# Reshaping an antibody interface on ribosomal protein uL23

The target is bacterial uL23, a protein of the large ribosomal subunit, and the binder is an antibody Fv. Every structure and binding effect described here is computed, and none has been measured.

Target: MNAYDVIKRPVITEKNTFLMDQGQYTFEVDPKSTKHDVKAAVEEIFKVNVLAVNTINVPSKVKLKRRRGGRPIVGRTSSWKKAIVKLAPGQRIEIFEGV

Starting design: VH: QVQLQQSGADLVRPGASVKLSCTASGFDFTKAIMHWVKQRPEQGLEWIGRIEVSDGDTKYAPKFQDKATLTADTSSNTAYLQLSSLTSEDTAVYYCGRVGMDASWGQGTTLTVSS VL: DIVMTQSQKLMSTSVGDRVSITCKASQIILGELAWYQQKPGQSPKPLIYLASNRLTGVPDRFTGSGSGTDFTLTINNVQSDDLADYFCLQGFLGSYTFGAGTKLELK

Structure prediction before any mutation:
Amino acid sequence: MNAYDVIKRPVITEKNTFLMDQGQYTFEVDPKSTKHDVKAAVEEIFKVNVLAVNTINVPSKVKLKRRRGGRPIVGRTSSWKKAIVKLAPGQRIEIFEGV
Amino acid sequence: QVQLQQSGADLVRPGASVKLSCTASGFDFTKAIMHWVKQRPEQGLEWIGRIEVSDGDTKYAPKFQDKATLTADTSSNTAYLQLSSLTSEDTAVYYCGRVGMDASWGQGTTLTVSS
Amino acid sequence: DIVMTQSQKLMSTSVGDRVSITCKASQIILGELAWYQQKPGQSPKPLIYLASNRLTGVPDRFTGSGSGTDFTLTINNVQSDDLADYFCLQGFLGSYTFGAGTKLELK
Repeated sequence: MNAYDVIKRPVITEKNTFLMDQGQYTFEVDPKSTKHDVKAAVEEIFKVNVLAVNTINVPSKVKLKRRRGGRPIVGRTSSWKKAIVKLAPGQRIEIFEGV
Repeated sequence: QVQLQQSGADLVRPGASVKLSCTASGFDFTKAIMHWVKQRPEQGLEWIGRIEVSDGDTKYAPKFQDKATLTADTSSNTAYLQLSSLTSEDTAVYYCGRVGMDASWGQGTTLTVSS
Repeated sequence: DIVMTQSQKLMSTSVGDRVSITCKASQIILGELAWYQQKPGQSPKPLIYLASNRLTGVPDRFTGSGSGTDFTLTINNVQSDDLADYFCLQGFLGSYTFGAGTKLELK
């Protein structure tokens, strides 16, 4: 699997700043990717050494949408997969988060 | 309140050097990545470089590697842009700022290079 | 170097319209793109970071979208206050490049 097919985008939240201080980075990844695919892709793209990968499937959420005169229509958010990677000590990835 | 206060307008001679300042308040400067940008009316915005304040690590756009030097002083919460061997092409407004989730920019410093 | 192309240099619109400003990267940038607004005589104002996240205080009529190499800033219900230049900025791998800008004006 191509590295740019595996890694979709970085995920930045206020919680993630604690993880980044500990050398841990979060990405949205292809749902079909394995931990091995993620490790290989991050190492290829960012030229780092990955010590560990944890993947989390984020399930879709059911939402009610009002359509056609206010009658509810059931919709869903997309499910997605995230990966948390831990880098070798002293390594970091500069993500556009900037701060 | 986050503020980036830049030094005032400057008029300098060709061939000289100048050091522009950007004083930060309202955030932890020691963990910041500070960016510098050049703007001339017909050239748009050009990224000069950035400095990671914690360790002094710098990165520059290729056209500025021999023109610009970025430094930071944590005791005064001030980032500096030094421009060397000034020519008329260096006449511009210079901005300092942060990018990403906490993006903020200074008011700009007008530099005029004239004989 | 990653080149950011804003093919629309000037766009004319009317109050209440929907406008889409595009930005194309010369390679995949993993969504590491921001949008900036600049009014005459003012500093650039950040609108969007990481392609789709609005900064605090940015009206929700501004939305960012796109992935891969193709990115869009959409302004719904354009207001007269939205007259400005709009720039994209990429920051992939710690190297940053601006697009040339798109000027938005009222008809």

Residues are numbered sequentially along each chain. In the starting model, VL Ile28, Leu30, Phe92 and Leu93 cover a hydrophobic patch formed by target Tyr4, Ile7, Ile45 and Phe46. Both chains surround Phe96 in the target's C-terminal loop. Nearby, VH Arg50 and Glu52 form salt bridges with target Glu94 and Arg92, respectively. Each round alters the running best and is compared with it.

## Contacts with target Glu94 and its neighbors

Round 1 combines VH Met101→Tyr + VL Tyr96→Phe. The methionine only grazes target Glu97, while the VL tyrosine hydrogen-bonds to target Glu94 and packs against target Phe96. Predicted affinity decreases. The new VH tyrosine reaches target Gly98, and the VL phenylalanine keeps the ring contact but has no hydroxyl for Glu94. That loss is a plausible cause, though the two changes cannot be separated.

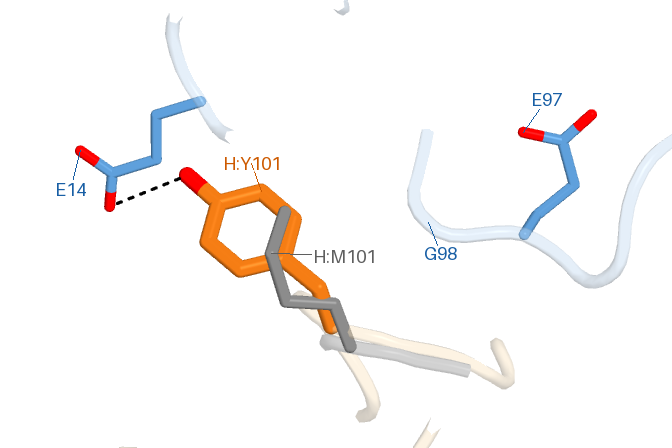
VH Met101→Tyr near target Glu14, Glu97 and Gly98, with the old side chain in gray, the new in orange and target residues in blue. Here and below, any dashes link polar atoms that lie close in one sampled model; the discussion ignores those that don't recur across predictions.

Round 2 tries VH Arg50→Pro, replacing the CDR-H2 residue that forms a salt bridge with target Glu94. The change is predicted to be deleterious. Proline makes no lasting target contact, and VH Val99 leaves target Phe96. New contacts with target Gly98 and Val99 apparently cannot make up for the missing charge pair.

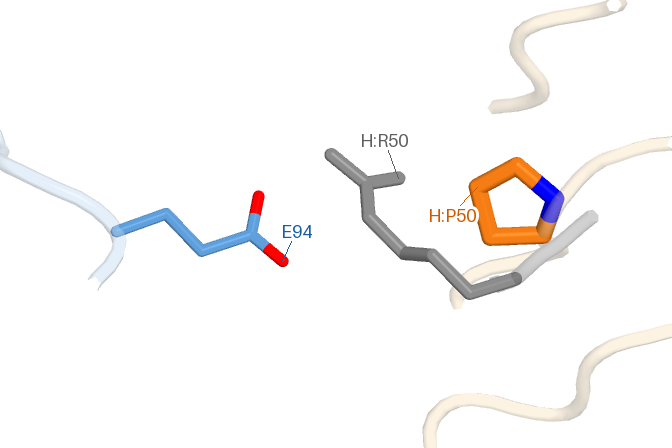
VH Arg50→Pro beside target Glu94.

## The hydrophobic patch and the Phe96 pocket

In round 3, VL Leu30→Arg replaces the CDR-L1 side chain lying across target Tyr4, Ile7, Ile45 and Phe46. This variant is expected to be a much weaker binder. No reliable pose emerges, so its contacts are unknown, but burying a charge against such a nonpolar surface is probably costly.

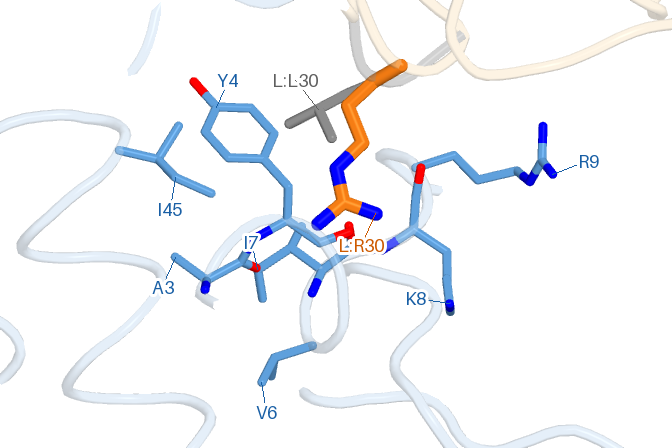
VL Leu30→Arg, laid onto the earlier design's pose, near target Tyr4, Ile7 and Ile45.

Round 4 pairs VH Val99→Gln + VL Ala51→Val. The VH valine rests on target Phe96, and the alanine has no regular target contact. Together they are predicted to diminish binding. The glutamine merely brushes target Glu94 and Val99, the new VL valine stays off the target, and VL Leu30 loses target Phe46. Looser hydrophobic packing may be responsible, but neither change can be singled out.

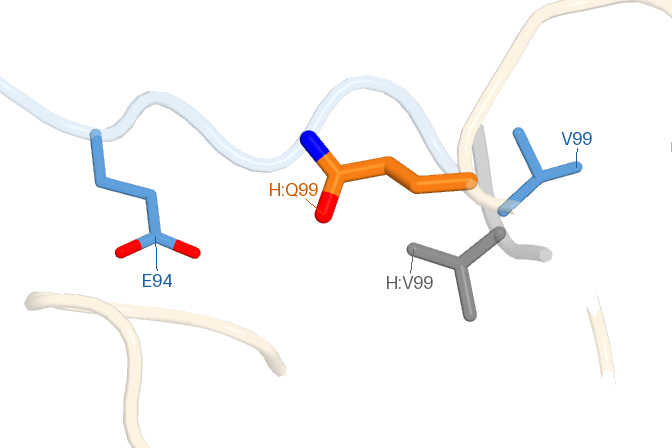
VH Val99→Gln near target Glu94 and Val99, with the old binder laid onto the new pose.

Round 5 brings VH Gly100→Ser + VL Glu32→Met. The glycine makes marginal contact with target Phe96 and Glu97. The glutamate lies against target Pro10 and Phe96 and hydrogen-bonds to the Phe96 backbone. Predicted affinity increases, and the pair enters the running best. Serine now bonds to that backbone and packs on Phe96 and Glu97, while methionine touches target Pro10, Phe46, Ile95 and Phe96. The pair seems to keep the backbone satisfied while replacing a charge with nonpolar packing, though each change's share is unknown.

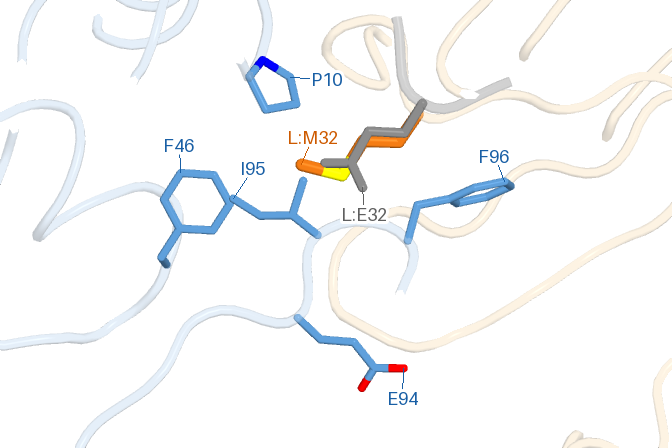
VL Glu32→Met among target Pro10, Phe46, Ile95 and Phe96.

Round 6 tests VL Leu50→Lys in CDR-L2, where leucine leans on target Ile12. The change is predicted to be highly damaging. Lysine scarcely reaches Ile12, and VL Leu30, VL Met32 and VH Ser100 each lose some packing. A charged side chain seems a poor partner for isoleucine, and the disturbance appears to spread.

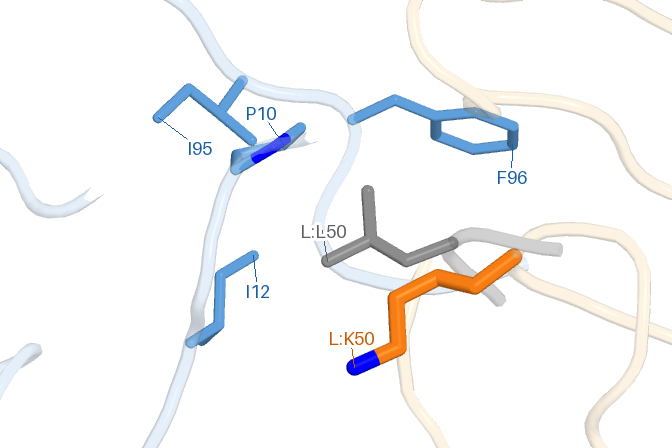
VL Leu50→Lys near target Pro10, Ile12, Ile95 and Phe96.

## Along CDR-L3 and CDR-L1

Round 7 makes VL Gln90→Tyr at a position only in faint contact with target Phe96. Predicted affinity decreases sharply. Tyrosine gets no better hold on Phe96, while VL Leu30 loses target Ile45 and Phe46, and VH Ser100 loses target Glu97. Glutamine here often supports the shape of CDR-L3, so the ring may act indirectly by distorting the loops.

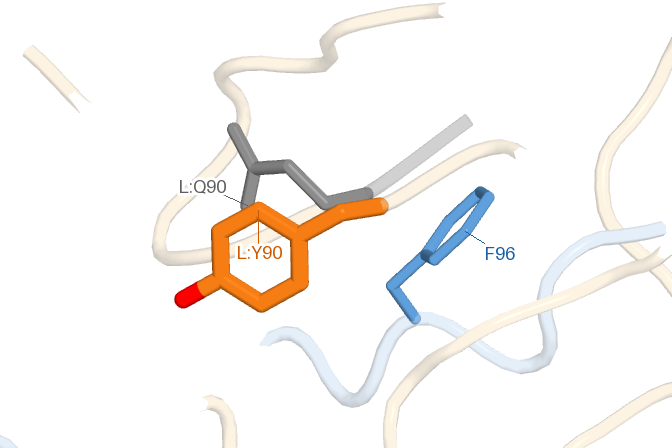
VL Gln90→Tyr beside target Phe96.

Next door, round 8 introduces VL Gly91→Tyr, where glycine sits just within reach of target Glu94 and Phe96. The result is expected to be a weaker binder. The pose shifts and tyrosine meets target Gly98, while VL Ala34 loses target Phe96 and VL Met32 loses target Phe46. The original pose probably needs the space that glycine leaves.

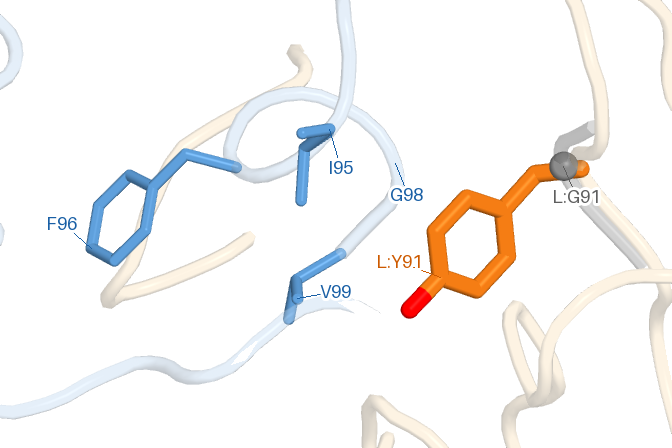
VL Gly91→Tyr near target Ile95, Phe96, Gly98 and Val99.

VL Phe92→Met, in round 9, replaces a ring packed against target Ile45. It is predicted to be neutral, and the running best keeps phenylalanine. Methionine only skims target Tyr4 and Ile45, which suggests that close packing from this position contributes little.

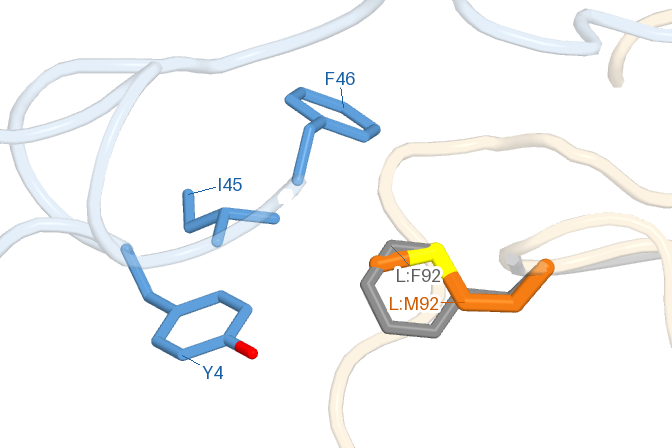
VL Phe92→Met near target Tyr4, Ile45 and Phe46.

Round 10 applies VL Met32→Trp to the side chain nestled among target Pro10, Phe46, Ile95 and Phe96. This is predicted to diminish binding. Tryptophan retains Phe46 and Ile95 but misses Pro10 and Phe96, and VL Leu30 also comes off Phe46. A flexible chain likely fits this recess better than a broad, rigid ring.

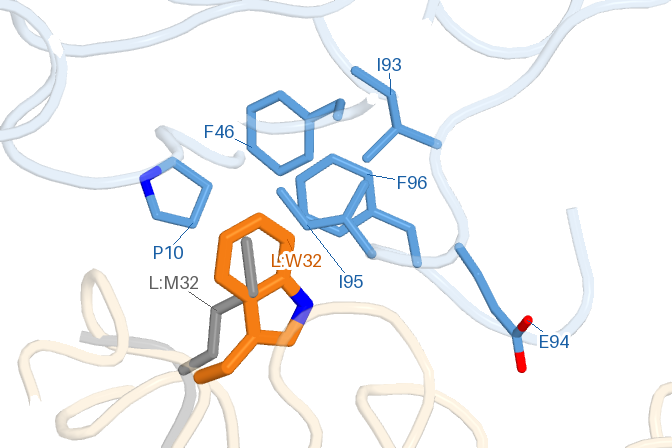
VL Met32→Trp among target Pro10, Phe46, Ile95 and Phe96.

## CDR-H2 and target Arg92

Round 11 tries VH Glu52→Trp, replacing the glutamate that forms a salt bridge with target Arg92. The change is predicted to be advantageous and is carried forward. Tryptophan packs on target Arg92 and Glu94 and hydrogen-bonds to Glu94, while VH Asp57 picks up a salt bridge to Arg92. The ring probably adds buried surface along these long side chains without leaving the arginine unpaired.

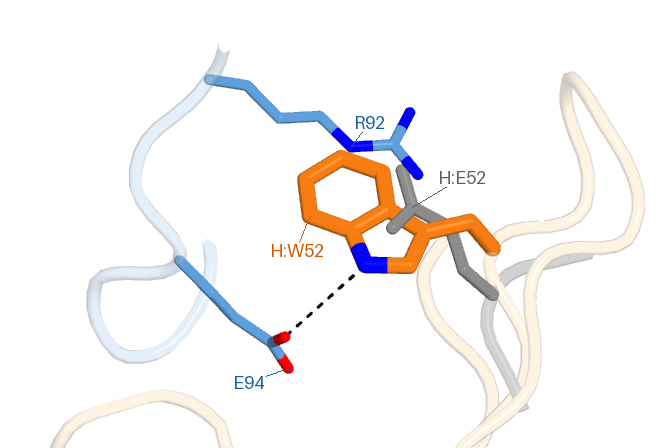
VH Glu52→Trp beside target Arg92 and Glu94.

## CDR-L1 over target Tyr4

Round 12 repeats VL Leu30→Arg on the updated running best, where leucine still spans target Tyr4, Ile7, Ile45 and Phe46. Predicted affinity decreases steeply. Arginine packs on Tyr4 and bonds to its backbone but abandons the rest of the patch, and some VH contacts with target Glu94 and Phe96 disappear. The new bond seems a poor exchange for hydrophobic coverage.

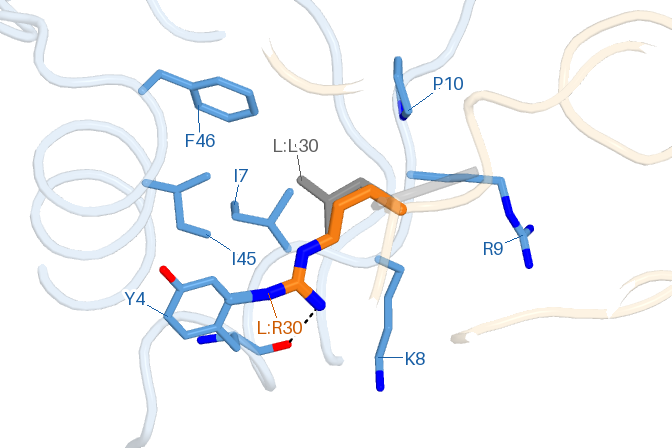
VL Leu30→Arg near target Tyr4, Ile7, Ile45 and Phe46.

Round 13 puts the opposite charge over the same patch with VL Leu30→Asp. This is predicted to be strongly deleterious, and the model settles on no dependable pose. Taken with arginine, it suggests that the patch disfavors charge of either sign.

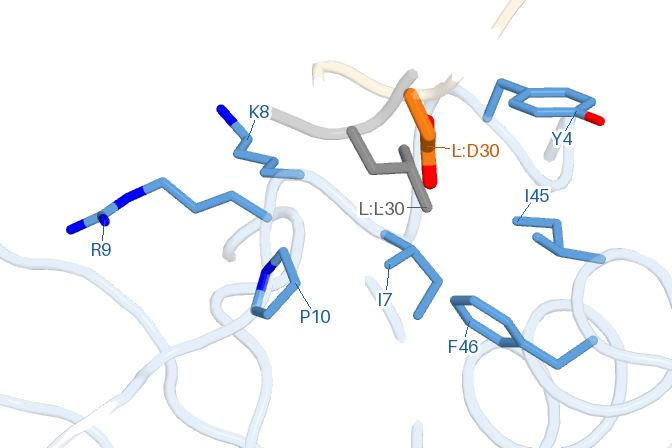
VL Leu30→Asp with target Tyr4, Ile7, Ile45 and Phe46.

In round 14, VL Leu30→Tyr exchanges that leucine for an aromatic residue. The change is predicted to be tolerated, with no clear gain, so leucine stays. Tyrosine covers target Tyr4, Ile7 and Ile45, though not Phe46. A largely nonpolar surface appears to matter more here than exact shape.

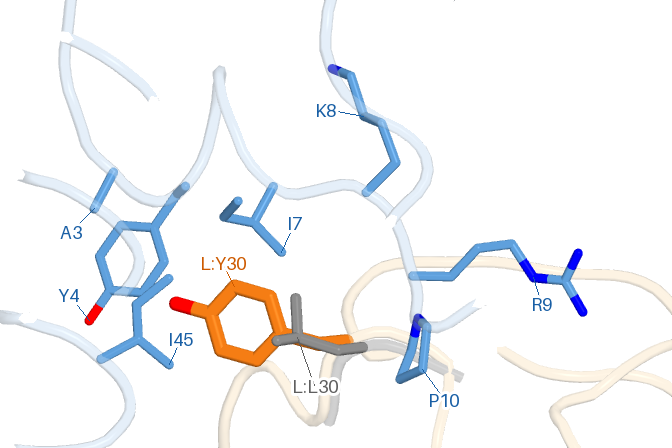
VL Leu30→Tyr against target Tyr4, Ile7 and Ile45.

## Around the target's C-terminal loop

Round 15 tests VH Ile33→Leu in CDR-H1. By this stage the isoleucine packs on target Glu94 and Glu97, with a backbone hydrogen bond to Glu97. Predicted affinity is essentially unchanged, and isoleucine is retained. Leucine preserves the packing without that bond, while VH Trp52 trades its bond to Glu94 for contact with Glu97. Similar bulk seems to suffice.

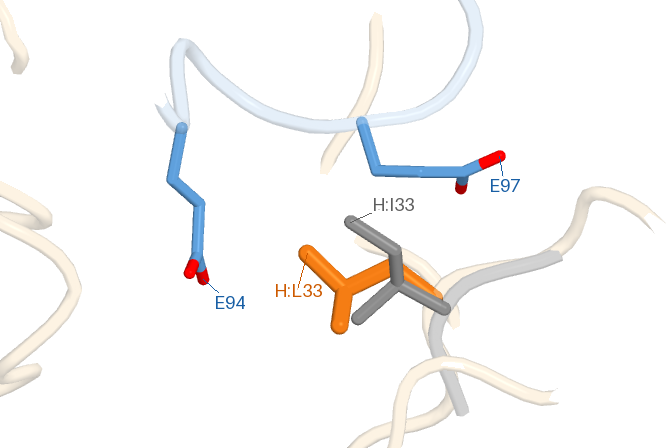
VH Ile33→Leu beside target Glu94 and Glu97.

Round 16 makes VH Ser100→Asn, where the serine's remaining contact is with target Glu97. The variant is expected to bind about as well and is not adopted. Asparagine only lightly touches target Glu97 and Val99, so this position may ask little of a small polar side chain in the current pose.

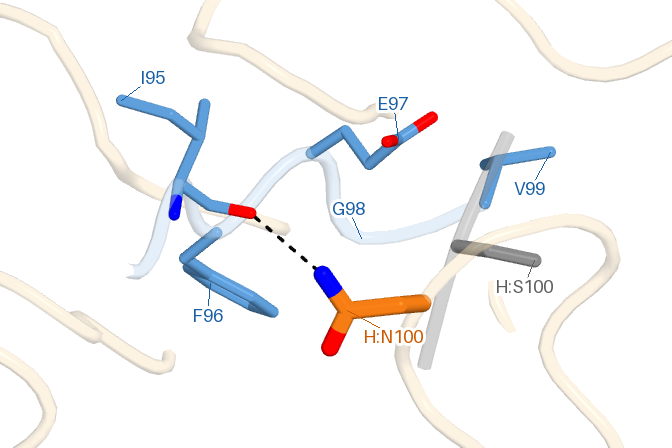
VH Ser100→Asn near target Glu97, Gly98 and Val99.

Round 17 introduces VH Val99→Gln by itself, again replacing a valine that rests on target Phe96. It is predicted to boost binding and joins the running best. Glutamine keeps the Phe96 contact and hydrogen-bonds to target Glu97 and the backbone of target Ile95. VH Ser100 gains a backbone bond with target Gly98, and VH Met101 reaches target Ile12. These gains seem to outweigh some lost contacts with target Glu94. Round 4 included VL Ala51→Val and lacked the changes adopted since, and either difference could explain the contrast.

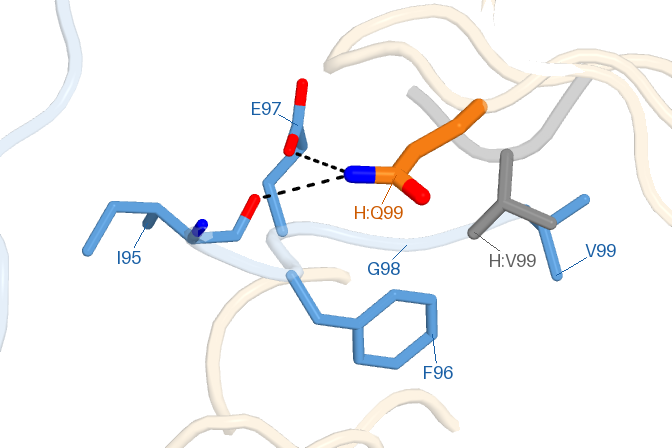
VH Val99→Gln near target Ile95, Phe96 and Glu97.

In round 18, VL Leu93→Ile alters a side chain packed against target Phe46. The change is predicted to be neutral, so leucine remains. Isoleucine makes the same contact, as might be expected from a hydrophobic residue of equal size.

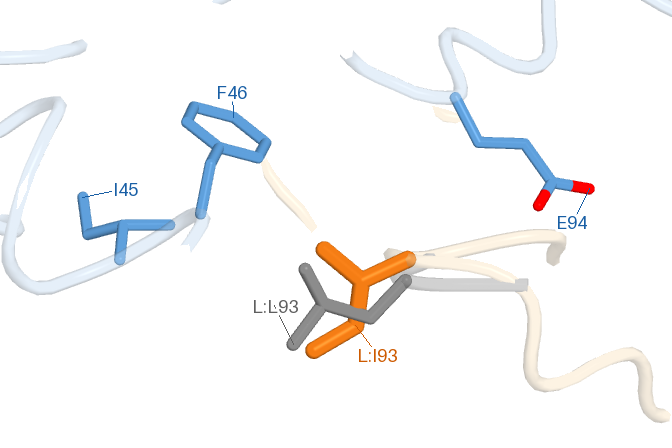
VL Leu93→Ile near target Ile45, Phe46 and Glu94.

## What the target asks of a binder

The overall best design comes from round 17 and carries VH Glu52→Trp + VH Val99→Gln + VH Gly100→Ser + VL Glu32→Met. Its interface is modelled with confidence, and it is expected to be a much stronger binder than the start.

Final design: VH: QVQLQQSGADLVRPGASVKLSCTASGFDFTKAIMHWVKQRPEQGLEWIGRIWVSDGDTKYAPKFQDKATLTADTSSNTAYLQLSSLTSEDTAVYYCGRQSMDASWGQGTTLTVSS VL: DIVMTQSQKLMSTSVGDRVSITCKASQIILGMLAWYQQKPGQSPKPLIYLASNRLTGVPDRFTGSGSGTDFTLTINNVQSDDLADYFCLQGFLGSYTFGAGTKLELK

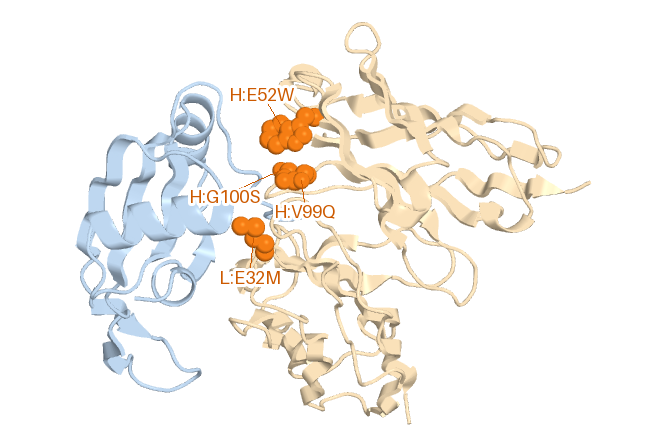
The final complex, with the target in pale blue, the binder in pale orange and side chains that differ from the start as orange spheres.

The predictions favor nonpolar coverage of the target's hydrophobic surfaces. That means leucine or tyrosine at VL 30 over target Tyr4, Ile7 and Ile45, flexible methionine at VL 32 between target Phe46 and Phe96, and leucine at VL 50 against target Ile12.

Along the target's C-terminal loop, they favor packing combined with polar partners. VH Arg50 and VL Tyr96 engage target Glu94, and VH Trp52 lies on target Arg92 while VH Asp55 and Asp57 balance its charge. In this setting, VH Gln99 both packs on target Phe96 and bonds to its neighbors. VH 33, VH 100, VL 92 and VL 93 accept the conservative changes tried.

The predictions argue against charge at VL 30, lysine at VL 50, proline at VH 50, and bulky rings at VL 32, 90 or 91, where they appear to disturb the packing around target Phe46 and Phe96.